Student: The target is a bacterial DUF4258 domain-containing protein, with this sequence: MSKIGVHPRVARRHPEVTPEDVAAAMRGMISYRQRPTGEWLAVGLDGRGRLIELVYQYDEEDDFFFVFHGMTPPSGKTLRELGLER

The starting nanobody is: EVQLVESGGGVVQPGGSLRLSCAASGFNFGTVHIYWYRQAAGIERELIASIRFYGYITYVDSVKGRFTISRDNSENTMYLQMNSLRAEDTGLYYCAAKAYTPDSVEKYWGQGTLVTVSS

Predicted complex (target, then binder):
Amino acid sequence: MSKIGVHPRVARRHPEVTPEDVAAAMRGMISYRQRPTGEWLAVGLDGRGRLIELVYQYDEEDDFFFVFHGMTPPSGKTLRELGLER
Amino acid sequence: EVQLVESGGGVVQPGGSLRLSCAASGFNFGTVHIYWYRQAAGIERELIASIRFYGYITYVDSVKGRFTISRDNSENTMYLQMNSLRAEDTGLYYCAAKAYTPDSVEKYWGQGTLVTVSS
């Protein structure tokens, strides 16, 4: 079963997004893409129904997701990059 | 600069106890997973205990019930409490930490501390 870690700076930079909200959004991910530099960009639904923009790394050896960025709502750039704009 | 420095090794009789410490410096990045390895003469280094960022702890069967891994975040120090030591526990004990950045996963090693269990 995959485990999710959340960098403390997420709540520091975006207090409206708690580590629990990030973990829920990671589990409720609706779109994702790996950037050329290696990190992943995603959008997920948290337990309160908010769209959360996420940036994370995946450690395949330990099956562990580590999230560096989480904010709500997602930026327009993020939504375009992930094909979620109409 | 990331550094891990082990201490607390020594010579002890069978049945004795030792507490190893691993002091960390230079961790300006996120969370880490913590590992203890040991290496006996002529054998590859083996993982014996770990504590993950999210609190999951593992031990190999040969040390379960005798060894306890722990972490003190306020001191930036990790520990391995070793009880009921046996001759086969003799070896060089290493701590390691796995650190994450957005584009990489890096593992750092200490230099090791020697544990000798003999009568």

Tutor: Every structure and outcome we discuss is a computed prediction, plausible but not confirmed by measurement.

Student: The first design makes the binder edits T31N+D103T. What do the old residues touch, and what happens?

Tutor: T31 in CDR1 rests against the target's F66, while D103 in CDR3 only grazes its T37 and Q57. Predicted affinity rises, and this becomes the working design. N31 keeps F66 and adds a hydrogen bond to target H7, T103 settles against T37, and binder Y56 reaches target K3. The new bond may help, as may shedding a negative charge near an acidic surface, but the edits cannot be credited separately.

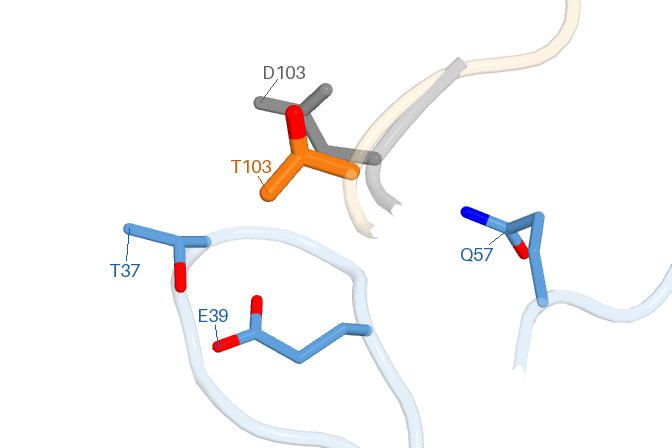
D103T is shown near target T37, E39 and Q57, with the old side chain gray, the new one orange and target residues blue. Dashes in these pictures mark polar contacts in a single prediction; some don't hold up in repeat predictions, and the text doesn't count them.

Student: What about Y56F+S104T?

Tutor: Binder Y56 lies against target K3, and S104 just brushes target Q57. Predicted affinity stays about level, so neither edit is kept. Without the hydroxyl, F56 has no stable partner, while T104 remains at the fringe of Q57. Binder T103 gains a backbone hydrogen bond to Q57, so small gains and losses may cancel.

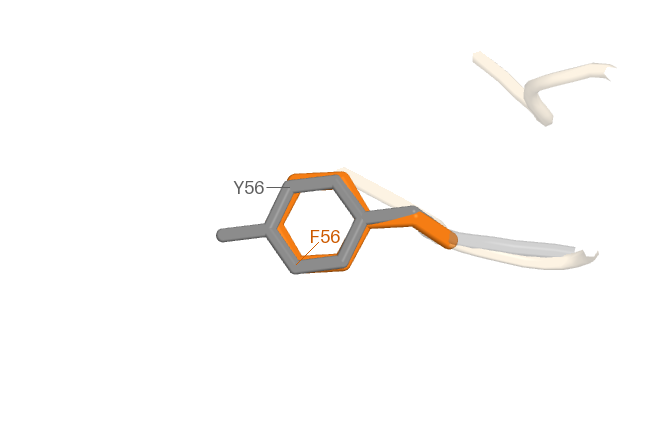
Y56F is shown with the old binder overlaid on the new pose and no target residue near enough to draw.

Student: Y54D+Y56D puts two acids into CDR2. How does that fare?

Tutor: Y54 touches target V6 and hydrogen-bonds to its backbone, and Y56 meets target K3. There is little change in predicted affinity, and both tyrosines stay. D56 forms a salt bridge with K3, but D54 finds no lasting contact, and binder R52 loses its bridge to target D62. The new ion pair plausibly just offsets what is lost.

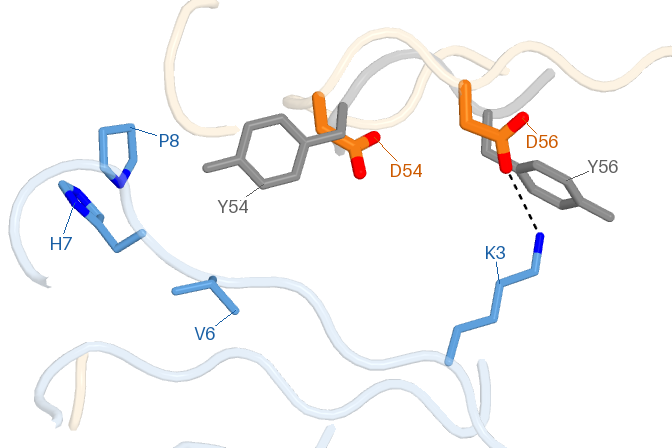
Y54D+Y56D is shown with target K3, V6, H7 and P8.

Student: And R52K+T103H?

Tutor: R52 has that salt bridge to target D62, and T103 sits against target T37. Predicted affinity holds steady, as does the working design. The shorter lysine hardly reaches D62, whereas H103 hydrogen-bonds to target E39 and the backbone of T37. This looks like a loss in one loop balanced by a gain in another.

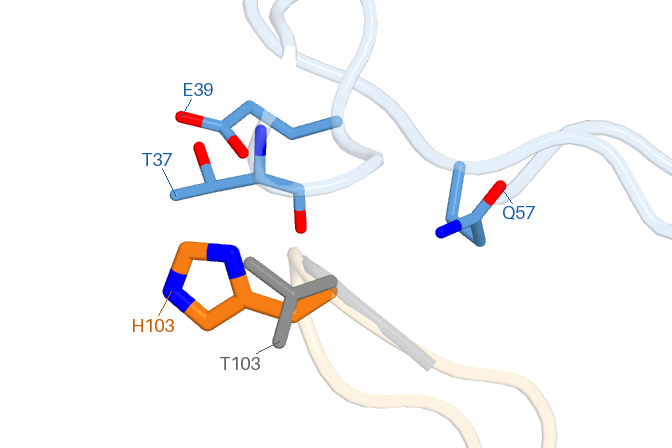
T103H appears beside target T37, E39 and Q57.

Student: What does P102I+S104G do in CDR3?

Tutor: P102 leans on target F68 and makes a backbone hydrogen bond to target Q57, which S104 skims. Predicted affinity is essentially unmoved, so the edits are dropped. I102 preserves both contacts and also reaches target E39 and V55, but binder T103 leaves target T37. Removing proline and adding glycine may loosen the loop enough to cancel the extra contact.

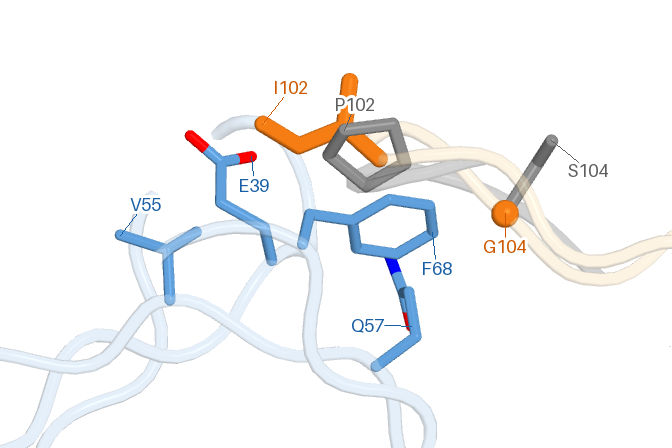
P102I+S104G is shown with target E39, V55, Q57 and F68.

Student: What about a larger ring, F53W?

Tutor: F53 lies over the target's G5 and F66. Predicted affinity comes out about the same, and phenylalanine stays. Tryptophan spreads onto target V6 and F64 too, while binder R52 and Y56 lose close contact with target D62 and K3, respectively. The bigger ring may gain surface at its neighbors' expense.

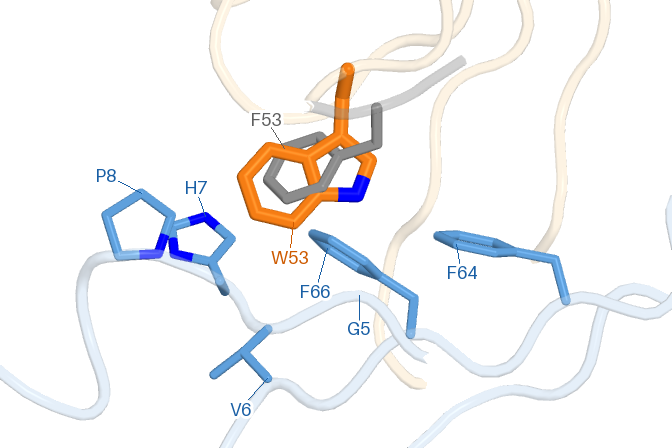
F53W is shown among target G5, V6, H7, P8, F64 and F66.

Student: How does Y54F+Y100M turn out?

Tutor: Y54 hydrogen-bonds to the backbone of target V6. Y100 hydrogen-bonds to target D59 and nestles against target F64 and F66. Predicted affinity falls, so the working design stands. F54 shifts onto target G5, F64 and F66, and M100 still touches the partners of Y100, but both hydrogen bonds disappear. Those losses, or the missing ring at 100, could be responsible.

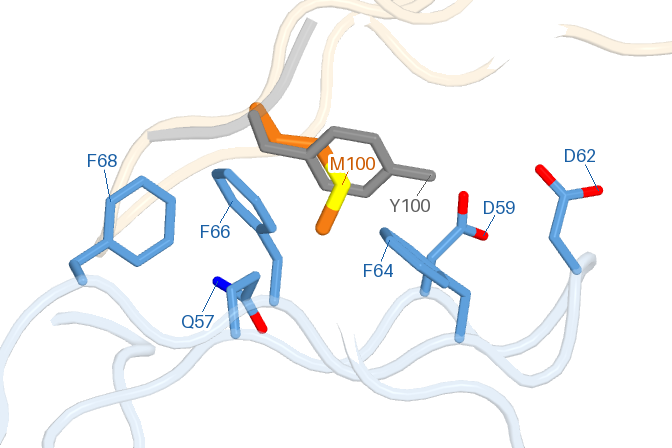
Y100M is shown with target Q57, D59, D62, F64, F66 and F68.

Student: What happens with F53P+V105I?

Tutor: F53 covers target G5 and F66, and V105 touches target Q57 and D59. Here predicted affinity rises, and both edits enter the working design. P53 sits against target F64 and F66, while I105 keeps valine's partners. Binder R52 trades its D62 salt bridge for contact with target K3 and F64, and Y54 reaches F66. Proline may reseat CDR2 on the aromatic patch, or isoleucine may fill its site better; this design cannot tell us which.

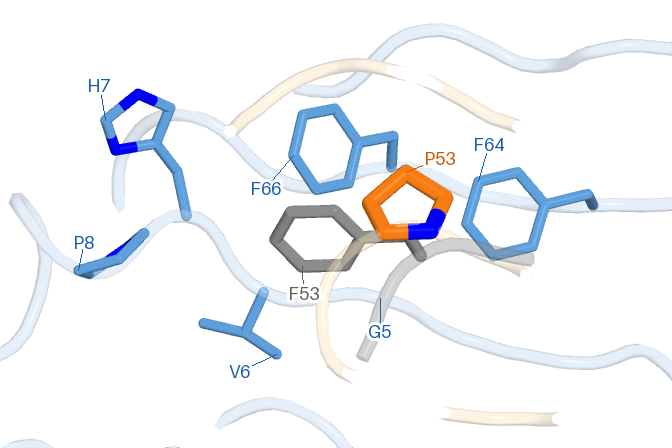
F53P is shown among target G5, V6, H7, P8, F64 and F66.

Student: And I105F on its own?

Tutor: I105 rests on the target's Q57 and D59. With phenylalanine, predicted affinity falls, so isoleucine is retained. F105 touches the same residues, so the contacts do not explain the drop. A bulky, flat ring may simply fit this polar spot less well than a branched chain.

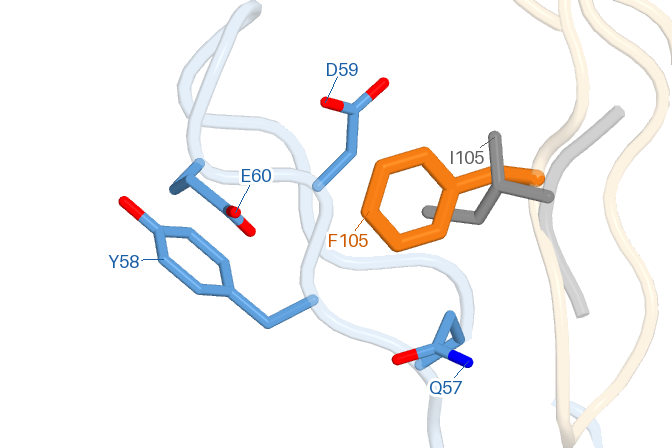
I105F appears beside target Q57, Y58, D59 and E60.

Student: What does Y54F do alone?

Tutor: In the working design, Y54 now touches target V6, P8 and F66, without its earlier hydrogen bond. Predicted affinity hardly moves, and tyrosine stays. F54 keeps P8 and F66 and exchanges V6 for target H7, so the hydroxyl seems dispensable here. That casts suspicion on Y100M in the earlier pair, though CDR2 sat differently then.

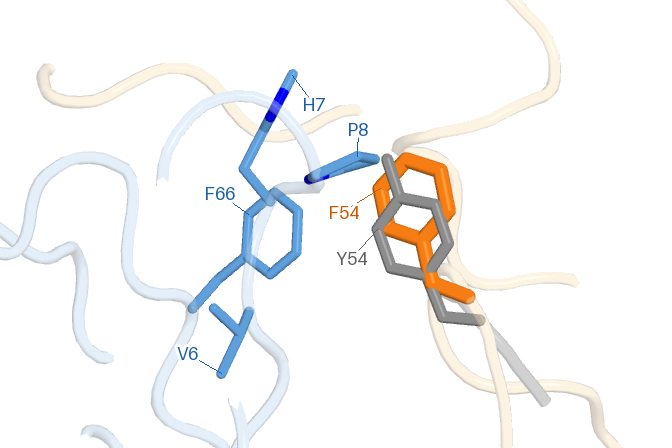
Y54F is shown with target V6, H7, P8 and F66.

Student: How about N31L, back in CDR1?

Tutor: N31 hydrogen-bonds to target H7 and touches target F66. Predicted affinity rises with this single edit, which joins the working design. Leucine gives up the bond and lies against target H7 and P8, while binder R52 gains a hydrogen bond to the backbone of target D62. The histidine and proline rings probably suit a nonpolar neighbor, which costs less than an amide to take out of water.

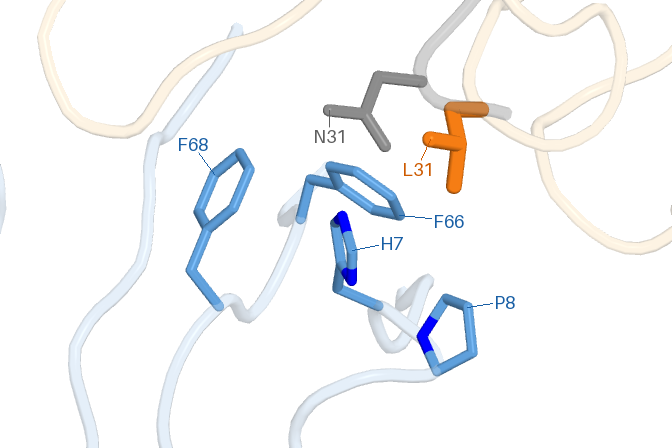
N31L is shown near target H7, P8, F66 and F68.

Student: What comes of R52F+Y54D?

Tutor: R52 has that bond to target D62 and touches target F64. Y54 spans the target's V6, H7, P8 and F66. The result is a rise in predicted affinity, and both edits carry forward. F52 lies against target K3 and F64, and D54 swaps the ring's contacts for a salt bridge with K3. Binder Y56 also meets K3, and binder K107 pairs with target E61.

Y54D brought no gain alongside Y56D, when R52 and F53 were present. Removing the positive arginine may make room for pairing with K3, though neither edit is isolated.

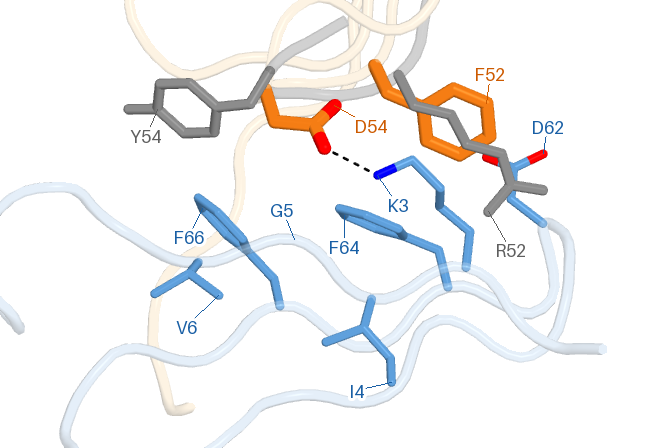
R52F+Y54D is shown with target K3, I4, G5, V6, D62, F64 and F66.

Student: What about I34M?

Tutor: Binder I34 has no persistent contact with the target. Predicted affinity falls, and the edit is discarded. M34 has none either, but binder K98 loses close contact with target D59. This position usually points into a nanobody's core, so methionine may disturb the support beneath the binding loops.

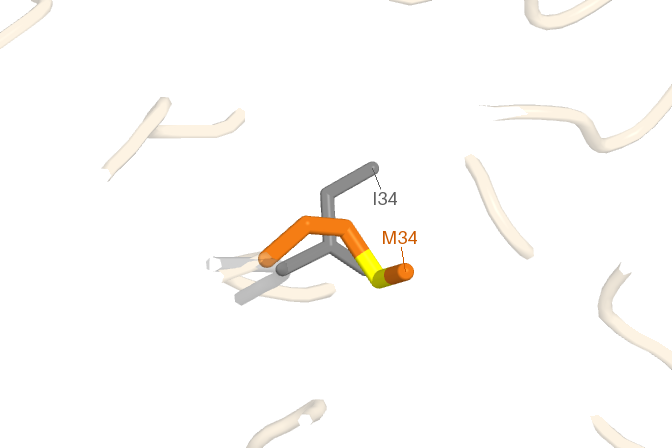
I34M is shown with no target residue close enough to draw.

Student: And I57T+Y100F?

Tutor: Binder I57 has no regular partner on the target, while Y100 hydrogen-bonds to target D59 and touches target F64 and F66. Predicted affinity falls sharply, so neither edit survives. F100 keeps the ring contacts but cannot make the hydrogen bond, and the bridge from binder K107 to target E61 disappears. Both designs lacking Y100 fare worse, suggesting that its hydroxyl matters. Each carries a second edit, however, and I57T could act indirectly.

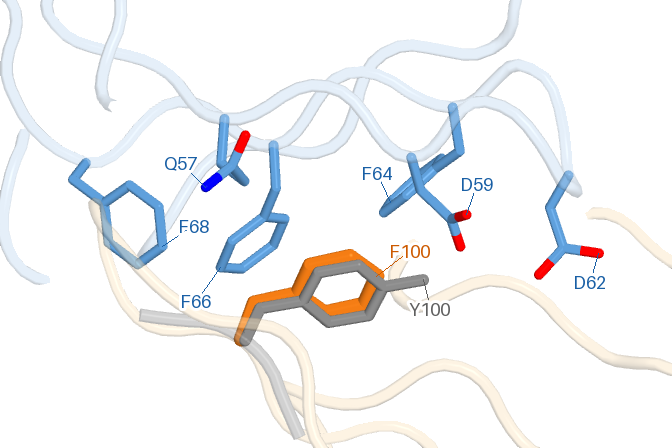
Y100F is shown with target Q57, D59, D62, F64, F66 and F68.

Student: How does H33I+P102I fare?

Tutor: H33 touches target D62, and P102 meets target F68 and Q57. Predicted affinity falls, leaving the working design as it is. I33 adds target F64 and I102 adds target E39, but binder D54 loses its bridge to K3, and P53 comes away from target F66. The disturbance in CDR2 may outweigh the added contact. P102I was tolerated earlier in a different pair, which tentatively points to H33I.

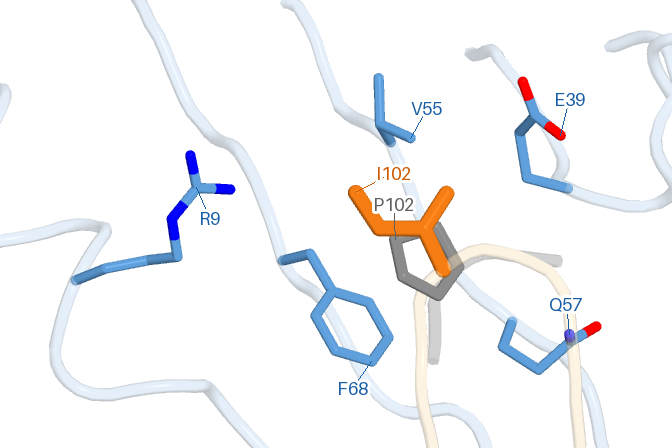
P102I appears with target R9, E39, V55, Q57 and F68.

Student: What does Y56R+S104I do?

Tutor: Binder Y56 lies along target K3, and S104 lightly touches target Q57. There is a fall in predicted affinity, so both are left out. The new residues keep those same contacts, but the salt bridge from binder D54 to K3 is lost. A positive arginine may repel the lysine or compete for the aspartate, although I104 could contribute too.

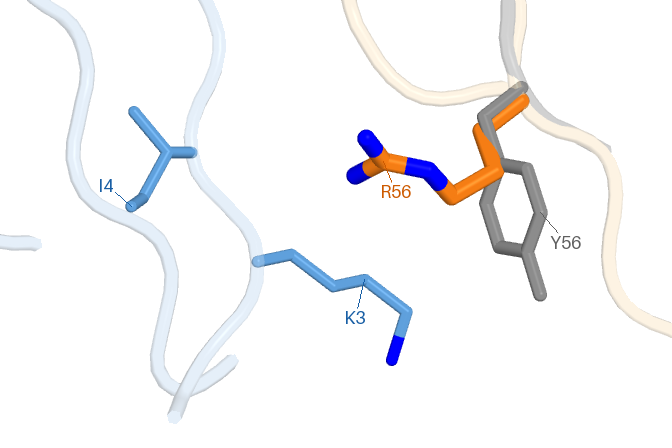
Y56R is shown beside target K3 and I4.

Student: Which design is best overall?

Tutor: The working design, which carries T31L+R52F+F53P+Y54D+D103T+V105I relative to the start. Its predicted affinity is far higher, though the modelled interface is only moderately confident. Its sequence is: EVQLVESGGGVVQPGGSLRLSCAASGFNFGLVHIYWYRQAAGIERELIASIFPDGYITYVDSVKGRFTISRDNSENTMYLQMNSLRAEDTGLYYCAAKAYTPTSIEKYWGQGTLVTVSS

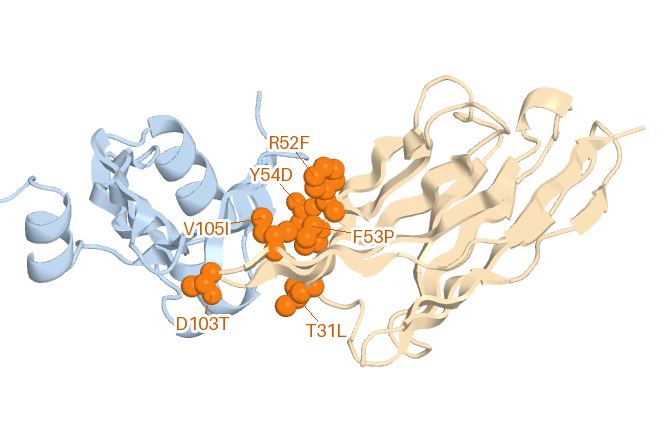
The whole final complex is shown with the target pale blue, the binder pale orange and side chains that differ from the start as orange spheres.

Student: So what does this target want from a binder?

Tutor: The predictions favor nonpolar cover for the target's F64, F66 and F68, supplied by binder F52, P53, Y100 and P102, with leucine at 31 against target H7 and P8. Tyrosine seems especially suited to 100, where it joins ring contact to a hydrogen bond with target D59. The backbone at 102 holds target Q57, and compact branched residues suit 103 and 105.

Around that center, they favor complementary polar groups. Binder D54 pairs with target K3, flanked by Y56. Binder K98 bridges the target's acidic D59, E61 and D62, supported by K107 and a hydrogen bond from Y35, although none of these three is varied here.

The predictions argue against phenylalanine at 105 and methionine at 34. Less certainly, because the edits come in pairs, they also argue against replacing Y100, putting isoleucine at 33, or placing a positive charge at 56 beside target K3.